# Shaping a minibinder for an Acinetobacter DUF3168 protein

The target is a DUF3168 domain-containing protein from Acinetobacter: MAISPIYKTLQQDPILLTLLGDRIFPNKAPLGTNTPYLVWQGLGSDPANNLDCSSKSENSSVQFVVWHKDIRKAEEIRLAASKVLEAAGFYYLGEHPDNEDEEAKLHGRGWDMNWWSQR

The starting design is a 74-residue minibinder: SEEEEFARLLVIWFMRQGGSASFEEVYNPVLKIAEYEGVSWIEIAEKFLEFLKEKDPKAYNELKEKFEKRIALN

Predicted starting complex, target first:
Amino acid sequence: MAISPIYKTLQQDPILLTLLGDRIFPNKAPLGTNTPYLVWQGLGSDPANNLDCSSKSENSSVQFVVWHKDIRKAEEIRLAASKVLEAAGFYYLGEHPDNEDEEAKLHGRGWDMNWWSQR
Amino acid sequence: SEEEEFARLLVIWFMRQGGSASFEEVYNPVLKIAEYEGVSWIEIAEKFLEFLKEKDPKAYNELKEKFEKRIALN
């Protein structure tokens, strides 16, 4: 997957590794996963400006959500993760409205980023 | 405890650095994690040293004095 570096990038940071462990999942976390955990999902990729026939770059959009029982802690992890990803070359696009899982009593803090890759 | 779990994961991170991590690269995360979680940074540091001693006694000896100095300044 063109965005496979997400797991490795986040785990290279000592704060994020310590807070999330290996709980960084594509698409969906397994049932019963302990919080906090982070889920990411690719939203598709587009060729750079379809008018540049010589370019092999792609823009990939990725959605992230941090789930936690404590919304303030979820927000702190969101901010830390977005900065680590920015340092690795991702571009911050914006945050989502607050998400809640009423049944699991969890708060989700989500945001979008994009990333340029070579085909 | 929470502090033990954080310390174990931080040792894993430290070992992955292959000897390139400075004291500050461990100490600053210890402080930040303690702030985030509202727990004792001293307990995280003590558990980190305890677990590091088991995994890498040489690194433990190099870092122990520096952590003890910072604890004494607290």

The site centers on a helical stretch of the target that presents Pro14, Ile15, Leu17, Thr18 and Leu19, with Lys73 and Glu76 on a neighboring helix. The binder meets it with Phe6, Leu9 and Trp13 from its first helix, and Pro29, Lys32, Ile33, Tyr36 and Glu37 from its second.

Every structure and every effect on binding described here is computed rather than measured. Each mutant is made from and compared with the current lead, initially the starting design.

## Leucine in place of Pro29

What happens when the binder's second helix carries leucine in place of Pro29?

Prediction: The mutant ranks far lower. Proline rests against the target's Pro14, and with leucine no reliable complex emerges. Leucine usually suits a helix better, but this spot may need the compact ring or the backbone shape it imposes.

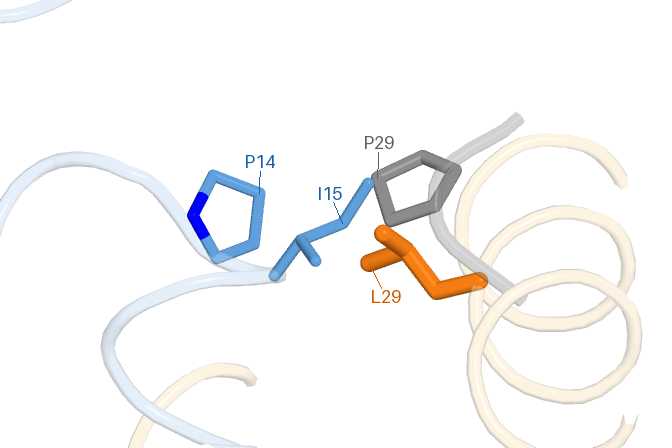
Leucine in place of Pro29 near target Pro14 and Ile15, with the old side chain gray, the new one orange and target residues blue. Only one of the repeated predictions is pictured each time, with dashes for its possible hydrogen bonds; the discussion ignores those that don't recur across predictions.

## Alanine in place of Leu10, phenylalanine in place of Tyr36

Suppose both helices are trimmed, with alanine in place of Leu10 and phenylalanine in place of Tyr36?

Prediction: The calculation strongly disfavors the pair. Leu10 only grazes target Pro14 and Thr18, while Tyr36 lies against target Ile15, Leu19 and Glu76. The mutant's placement is uncertain, and the loss of leucine's bulk cannot be separated from that of tyrosine's hydroxyl.

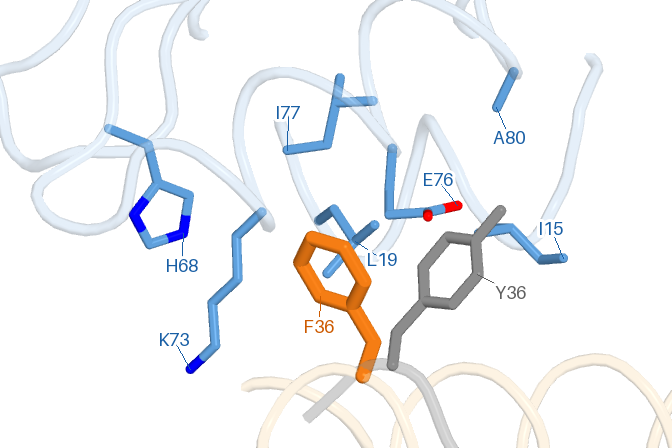
Phenylalanine in place of Tyr36, with target residues including Ile15, Leu19 and Glu76.

## Leucine in place of Arg16

How does the first helix fare with uncharged leucine in place of Arg16?

Prediction: This mutant ranks much lower. Arginine merely brushes target Gln11 and Leu17, yet without it the binder finds no convincing position. Such faint contacts do not explain so large a drop.

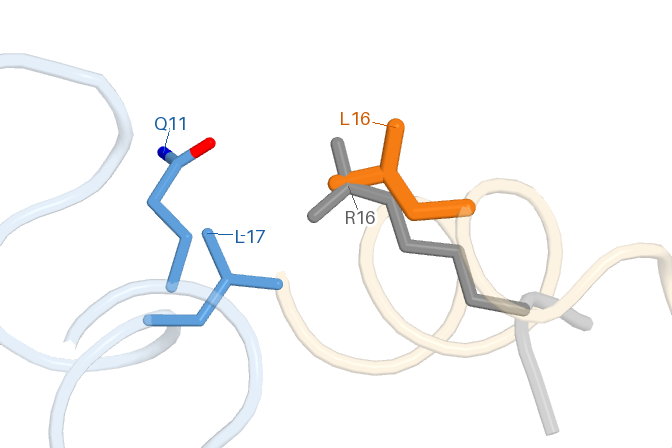
Leucine in place of Arg16, beside target Gln11 and Leu17.

## Threonine in place of Phe6, leucine in place of Trp13

What if the first helix trades its aromatic rings, with threonine in place of Phe6 and leucine in place of Trp13?

Prediction: The combination is heavily disfavored. In the current lead, Phe6 leans on target Thr18, while Trp13 covers target Pro14 and Leu17 and hydrogen-bonds to the backbone of Gln12. Leucine's side chain cannot make that bond, a possible reason the docking becomes uncertain, though neither mutation is isolated here.

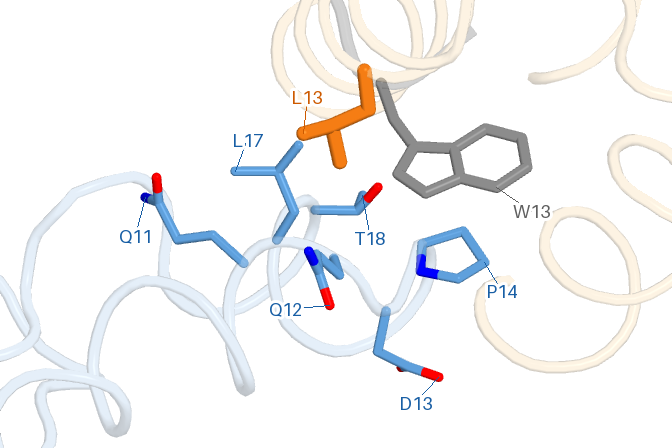
Leucine in place of Trp13, laid onto the current lead's pose near target Gln12, Pro14 and Leu17.

## Serine in place of Trp13, leucine in place of Arg16

Where does serine in place of Trp13, together with leucine in place of Arg16, leave the design?

Prediction: It ranks far below the current lead, with no dependable arrangement on the target. Serine is too small to cover target Pro14 and Leu17 as tryptophan does. However, leucine at binder position 16 causes a large drop alone, so serine's share is unknown.

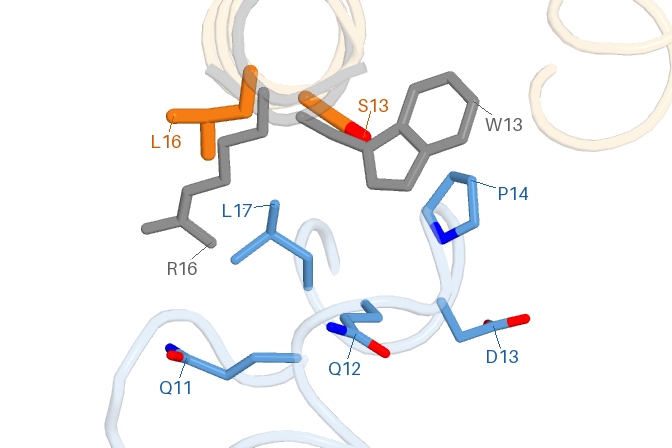
Serine in place of Trp13 and leucine in place of Arg16, near target Gln11, Gln12, Pro14 and Leu17.

## Lysine in place of Leu10

What does a new charge on the first helix do, with lysine in place of Leu10?

Prediction: The ranking falls steeply. Leu10 has only slight contact with target Pro14 and Thr18, but the mutant cannot be placed reliably. Perhaps leucine supports the binder's own hydrophobic packing, where a charge would be costly.

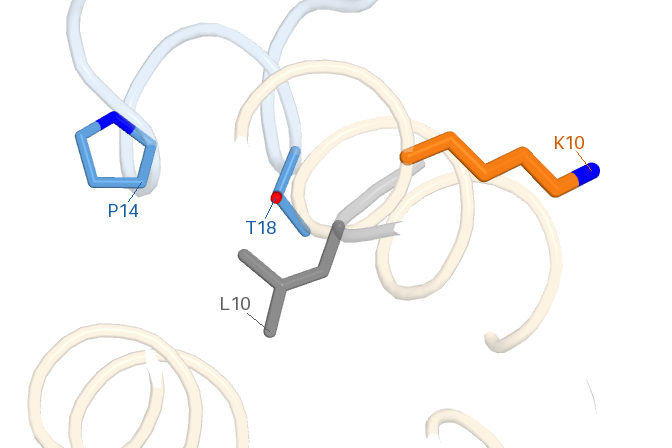
Lysine in place of Leu10, overlaid on the current lead's pose by target Pro14 and Thr18.

## Glutamine in place of Arg16

How does a polar but neutral side chain compare, with glutamine in place of Arg16?

Prediction: It ranks lower. The light touch on target Gln11 and Leu17 gives way to an uncertain pose. The penalty is milder than leucine's, suggesting that polarity helps here and that arginine's length or charge adds something more.

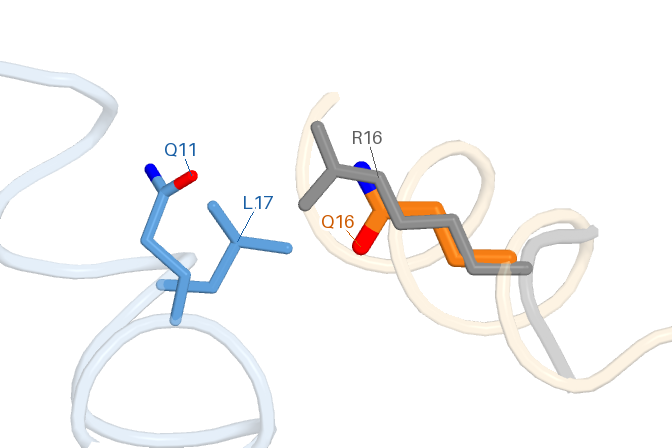
Glutamine in place of Arg16, next to target Gln11 and Leu17.

## Threonine in place of Phe6

What does threonine in place of Phe6 do on its own?

Prediction: The ranking is essentially unchanged, and the current lead stays. Threonine still sits against target Thr18, although binder Glu37 loses its packing with target Leu19. This points to the loss of Trp13 as the likely trouble in the earlier pairing.

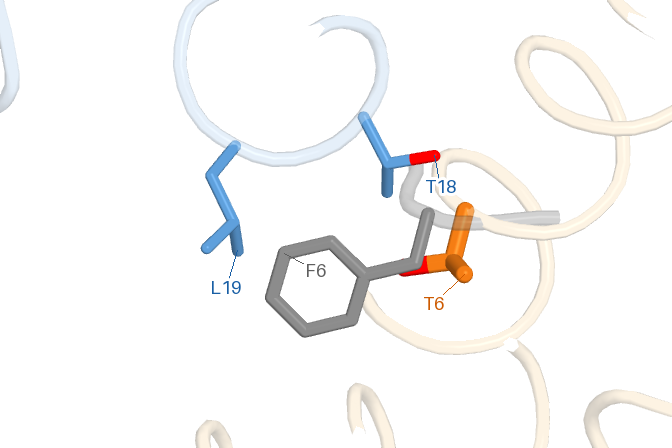
Threonine in place of Phe6, beside target Thr18 and Leu19.

## Alanine in place of Ile33

What follows from a shorter side chain on the second helix, alanine in place of Ile33?

Prediction: The mutation is strongly disfavored by the calculation. Isoleucine nestles against target Ile15 and Thr18, whereas the alanine mutant has no well-defined docking. A lone methyl group probably leaves too much of this patch uncovered.

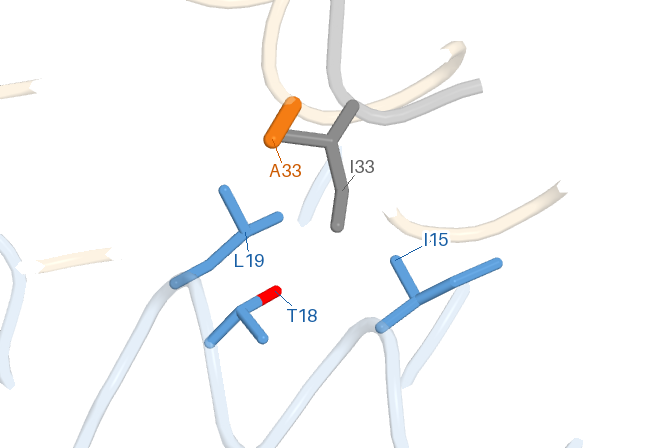
Alanine in place of Ile33, facing target Ile15, Thr18 and Leu19.

## Isoleucine in place of Glu25, lysine in place of Pro29

How does the second helix respond to isoleucine in place of Glu25 and lysine in place of Pro29?

Prediction: Together they rank far lower. Glu25 has no consistent target partner, Pro29 meets target Pro14, and the mutant's position is unresolved. Losing proline is a plausible cause, given the leucine result, but the other mutation may contribute.

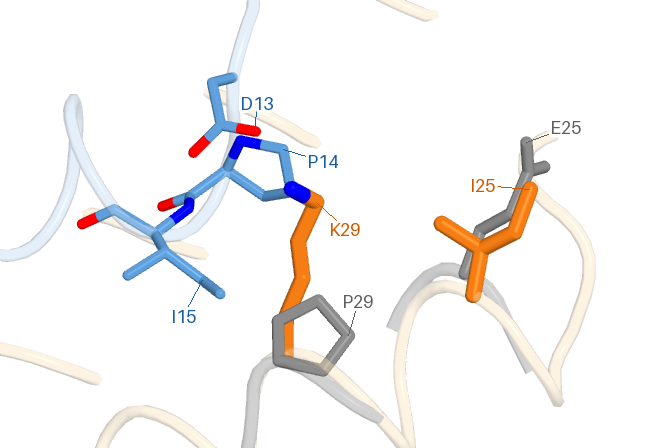
Isoleucine in place of Glu25 and lysine in place of Pro29, laid onto the current lead's pose near target Asp13, Pro14 and Ile15.

## Tryptophan in place of Leu10

What about more hydrophobic bulk, with tryptophan in place of Leu10?

Prediction: The calculation ranks it much lower. Leucine's glancing contact with target Pro14 and Thr18 is replaced by no trustworthy interface. Since lysine is also disfavored, the position seems to need something close to leucine in both size and chemistry.

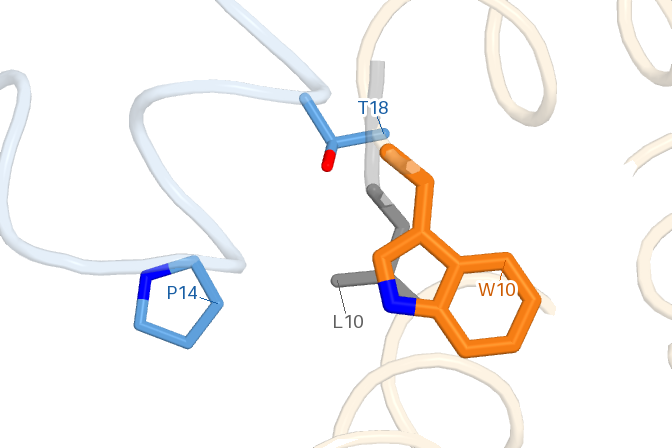
Tryptophan in place of Leu10, near target Pro14 and Thr18.

## Alanine in place of Phe6

And if a ring is cut back to a methyl group, with alanine in place of Phe6?

Prediction: The mutant ranks about level and is not carried forward. Alanine hardly reaches target Thr18, where the ring rests in the current lead. Binder Tyr36 gains packing with target Lys73 and Ile77 and a hydrogen bond to the Lys73 backbone, while binder Glu37 loses its salt bridge to that lysine. These shifts may offset one another.

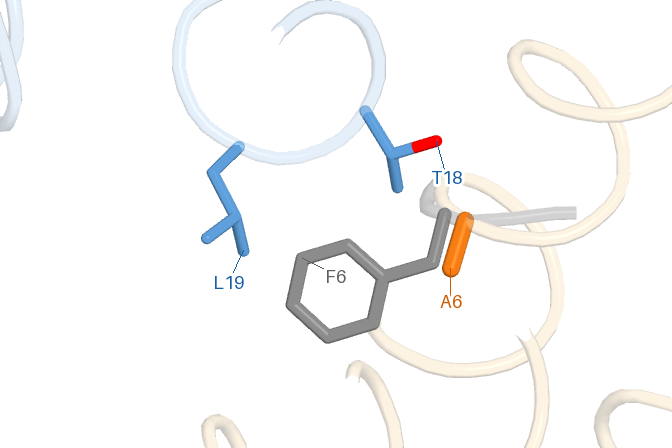
Alanine in place of Phe6, by target Thr18 and Leu19.

## Lysine in place of Arg16, glutamate in place of Tyr36

What comes of lysine in place of Arg16 alongside glutamate in place of Tyr36?

Prediction: This pair is sharply disfavored, and no credible pose remains. Lysine preserves the positive charge, but glutamate puts an acid where tyrosine meets the target's hydrophobic Ile15 and Leu19 and acidic Glu76. That mismatch is suspect, though neither mutation is tested alone.

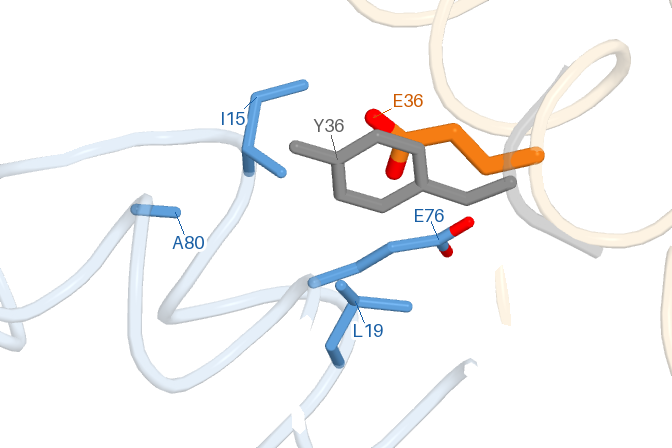
Glutamate in place of Tyr36, among target Ile15, Leu19, Glu76 and Ala80.

## Methionine in place of Tyr36

How does a flexible, nonpolar chain do, with methionine in place of Tyr36?

Prediction: It ranks far higher, and this mutant becomes the current lead. Methionine keeps tyrosine's contacts with target Leu19 and Glu76 and exchanges Ile15 for Ile77. Binder Phe6 now reaches target Leu19 too. A pliable chain probably fits between the target's helices better than a rigid ring.

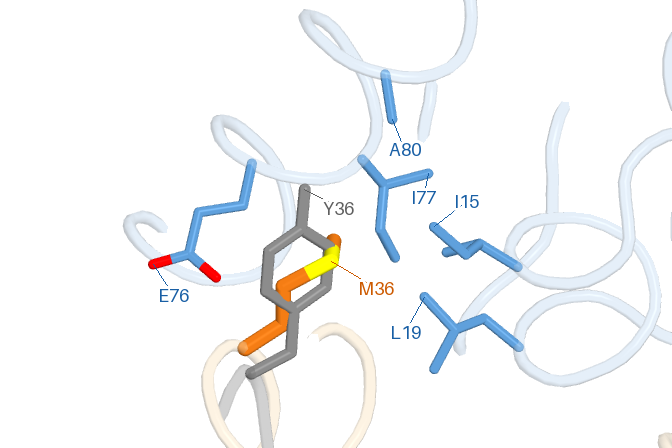
Methionine in place of Tyr36, with target Ile15, Leu19, Glu76 and Ile77.

## Arginine in place of Met36, glutamine in place of Glu37

What if the second helix becomes more positive, with arginine in place of Met36 and glutamine in place of Glu37?

Prediction: The mutant ranks far lower, so Met36 and Glu37 stay. Arginine only skims target Glu76 and Ala80, giving up methionine's packing with Leu19 and Ile77. Glutamine still touches target Leu19 but lacks the salt bridge to Lys73, which pairs with binder Glu2 instead. Lost hydrophobic packing is a likely cause, although the mutations are not separated.

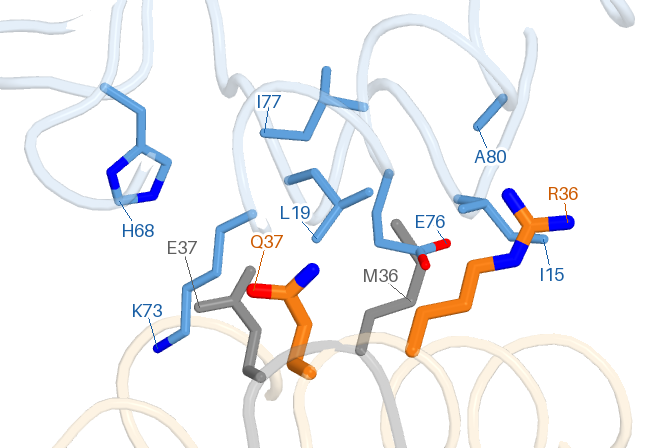
Arginine in place of Met36 and glutamine in place of Glu37, near target Leu19, Lys73, Glu76, Ile77 and Ala80.

## Asparagine in place of Leu9, valine in place of Ile33

How do asparagine in place of Leu9 and valine in place of Ile33 fare, one on each helix?

Prediction: The calculation strongly favors them, and both join Met36 in the current lead. Leucine lies against target Thr18 and Gly21, whereas asparagine keeps the Thr18 packing and hydrogen-bonds to that residue's backbone. Valine retains target Ile15 and Thr18 and adds Leu19.

Elsewhere, binder Pro29 gains target Ile15, and binder Glu37 trades its salt bridge with target Lys73 for packing and a hydrogen bond with His68. The smaller side chains may let the binder settle closer, but neither can be credited alone.

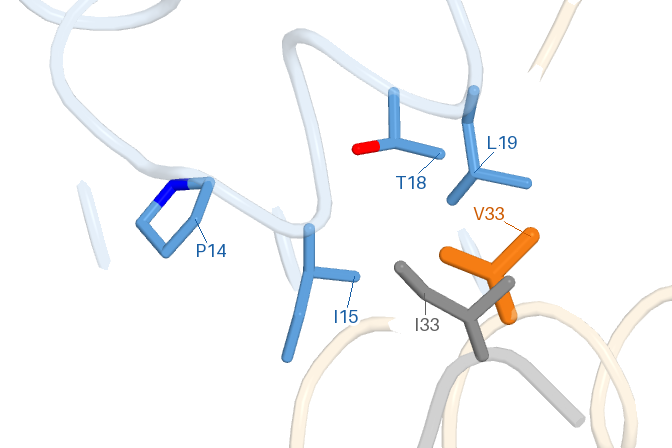
Valine in place of Ile33, facing target Pro14, Ile15, Thr18 and Leu19.

## Glutamine in place of Ile12 and of Glu25

What happens at the rim of the interface with glutamine in place of both Ile12 and Glu25?

Prediction: This mutant ranks lower and is set aside. Before and after, binder position 12 just grazes target Leu17, and position 25 target Pro14. Binder Glu37 loses its packing with target His68, but the contacts at the mutated positions offer no explanation.

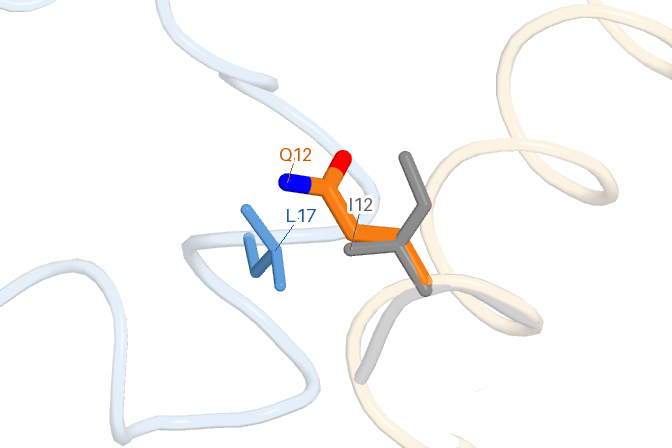
Glutamine in place of Ile12, beside target Leu17.

## What this target wants from a binder

The best design overall carries asparagine in place of Leu9, valine in place of Ile33 and methionine in place of Tyr36. It ranks far above the start, with a confidently predicted interface.

Its sequence is: SEEEEFARNLVIWFMRQGGSASFEEVYNPVLKVAEMEGVSWIEIAEKFLEFLKEKDPKAYNELKEKFEKRIALN

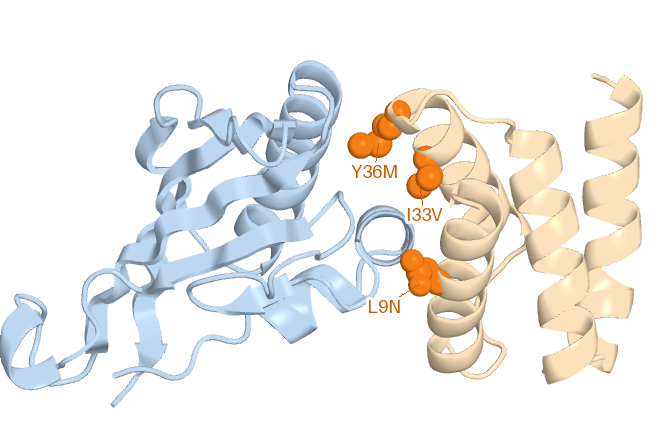
The whole final complex, with the target pale blue, the binder pale orange and side chains that differ from the start as orange spheres.

On the binder's second helix, the predictions favor closely fitted nonpolar side chains: compact Pro29 on target Pro14 and Ile15, branched Val33 on Ile15, Thr18 and Leu19, and flexible Met36 against Leu19, Glu76 and Ile77. Beside them, binder Lys32 rests on target Ile15, and binder Glu37 hydrogen-bonds to target His68 and, through backbone, to Lys73.

On the first helix, the favored design combines packing with hydrogen bonds to the target's backbone, from the large aromatic Trp13 to Gln12 and from the small amide Asn9 to Thr18. Binder Arg16 hydrogen-bonds to target Gln11, and binder Glu5, never varied, forms a salt bridge with target Arg23. Binder position 6 tolerates smaller residues, at least in the starting design.

The predictions argue against replacing the binder's Leu10, Arg16 or Pro29, however modest their contacts look, and against shrinking position 33 to alanine. Less directly, through paired mutations, they also favor keeping Trp13 and avoiding a charge at position 36.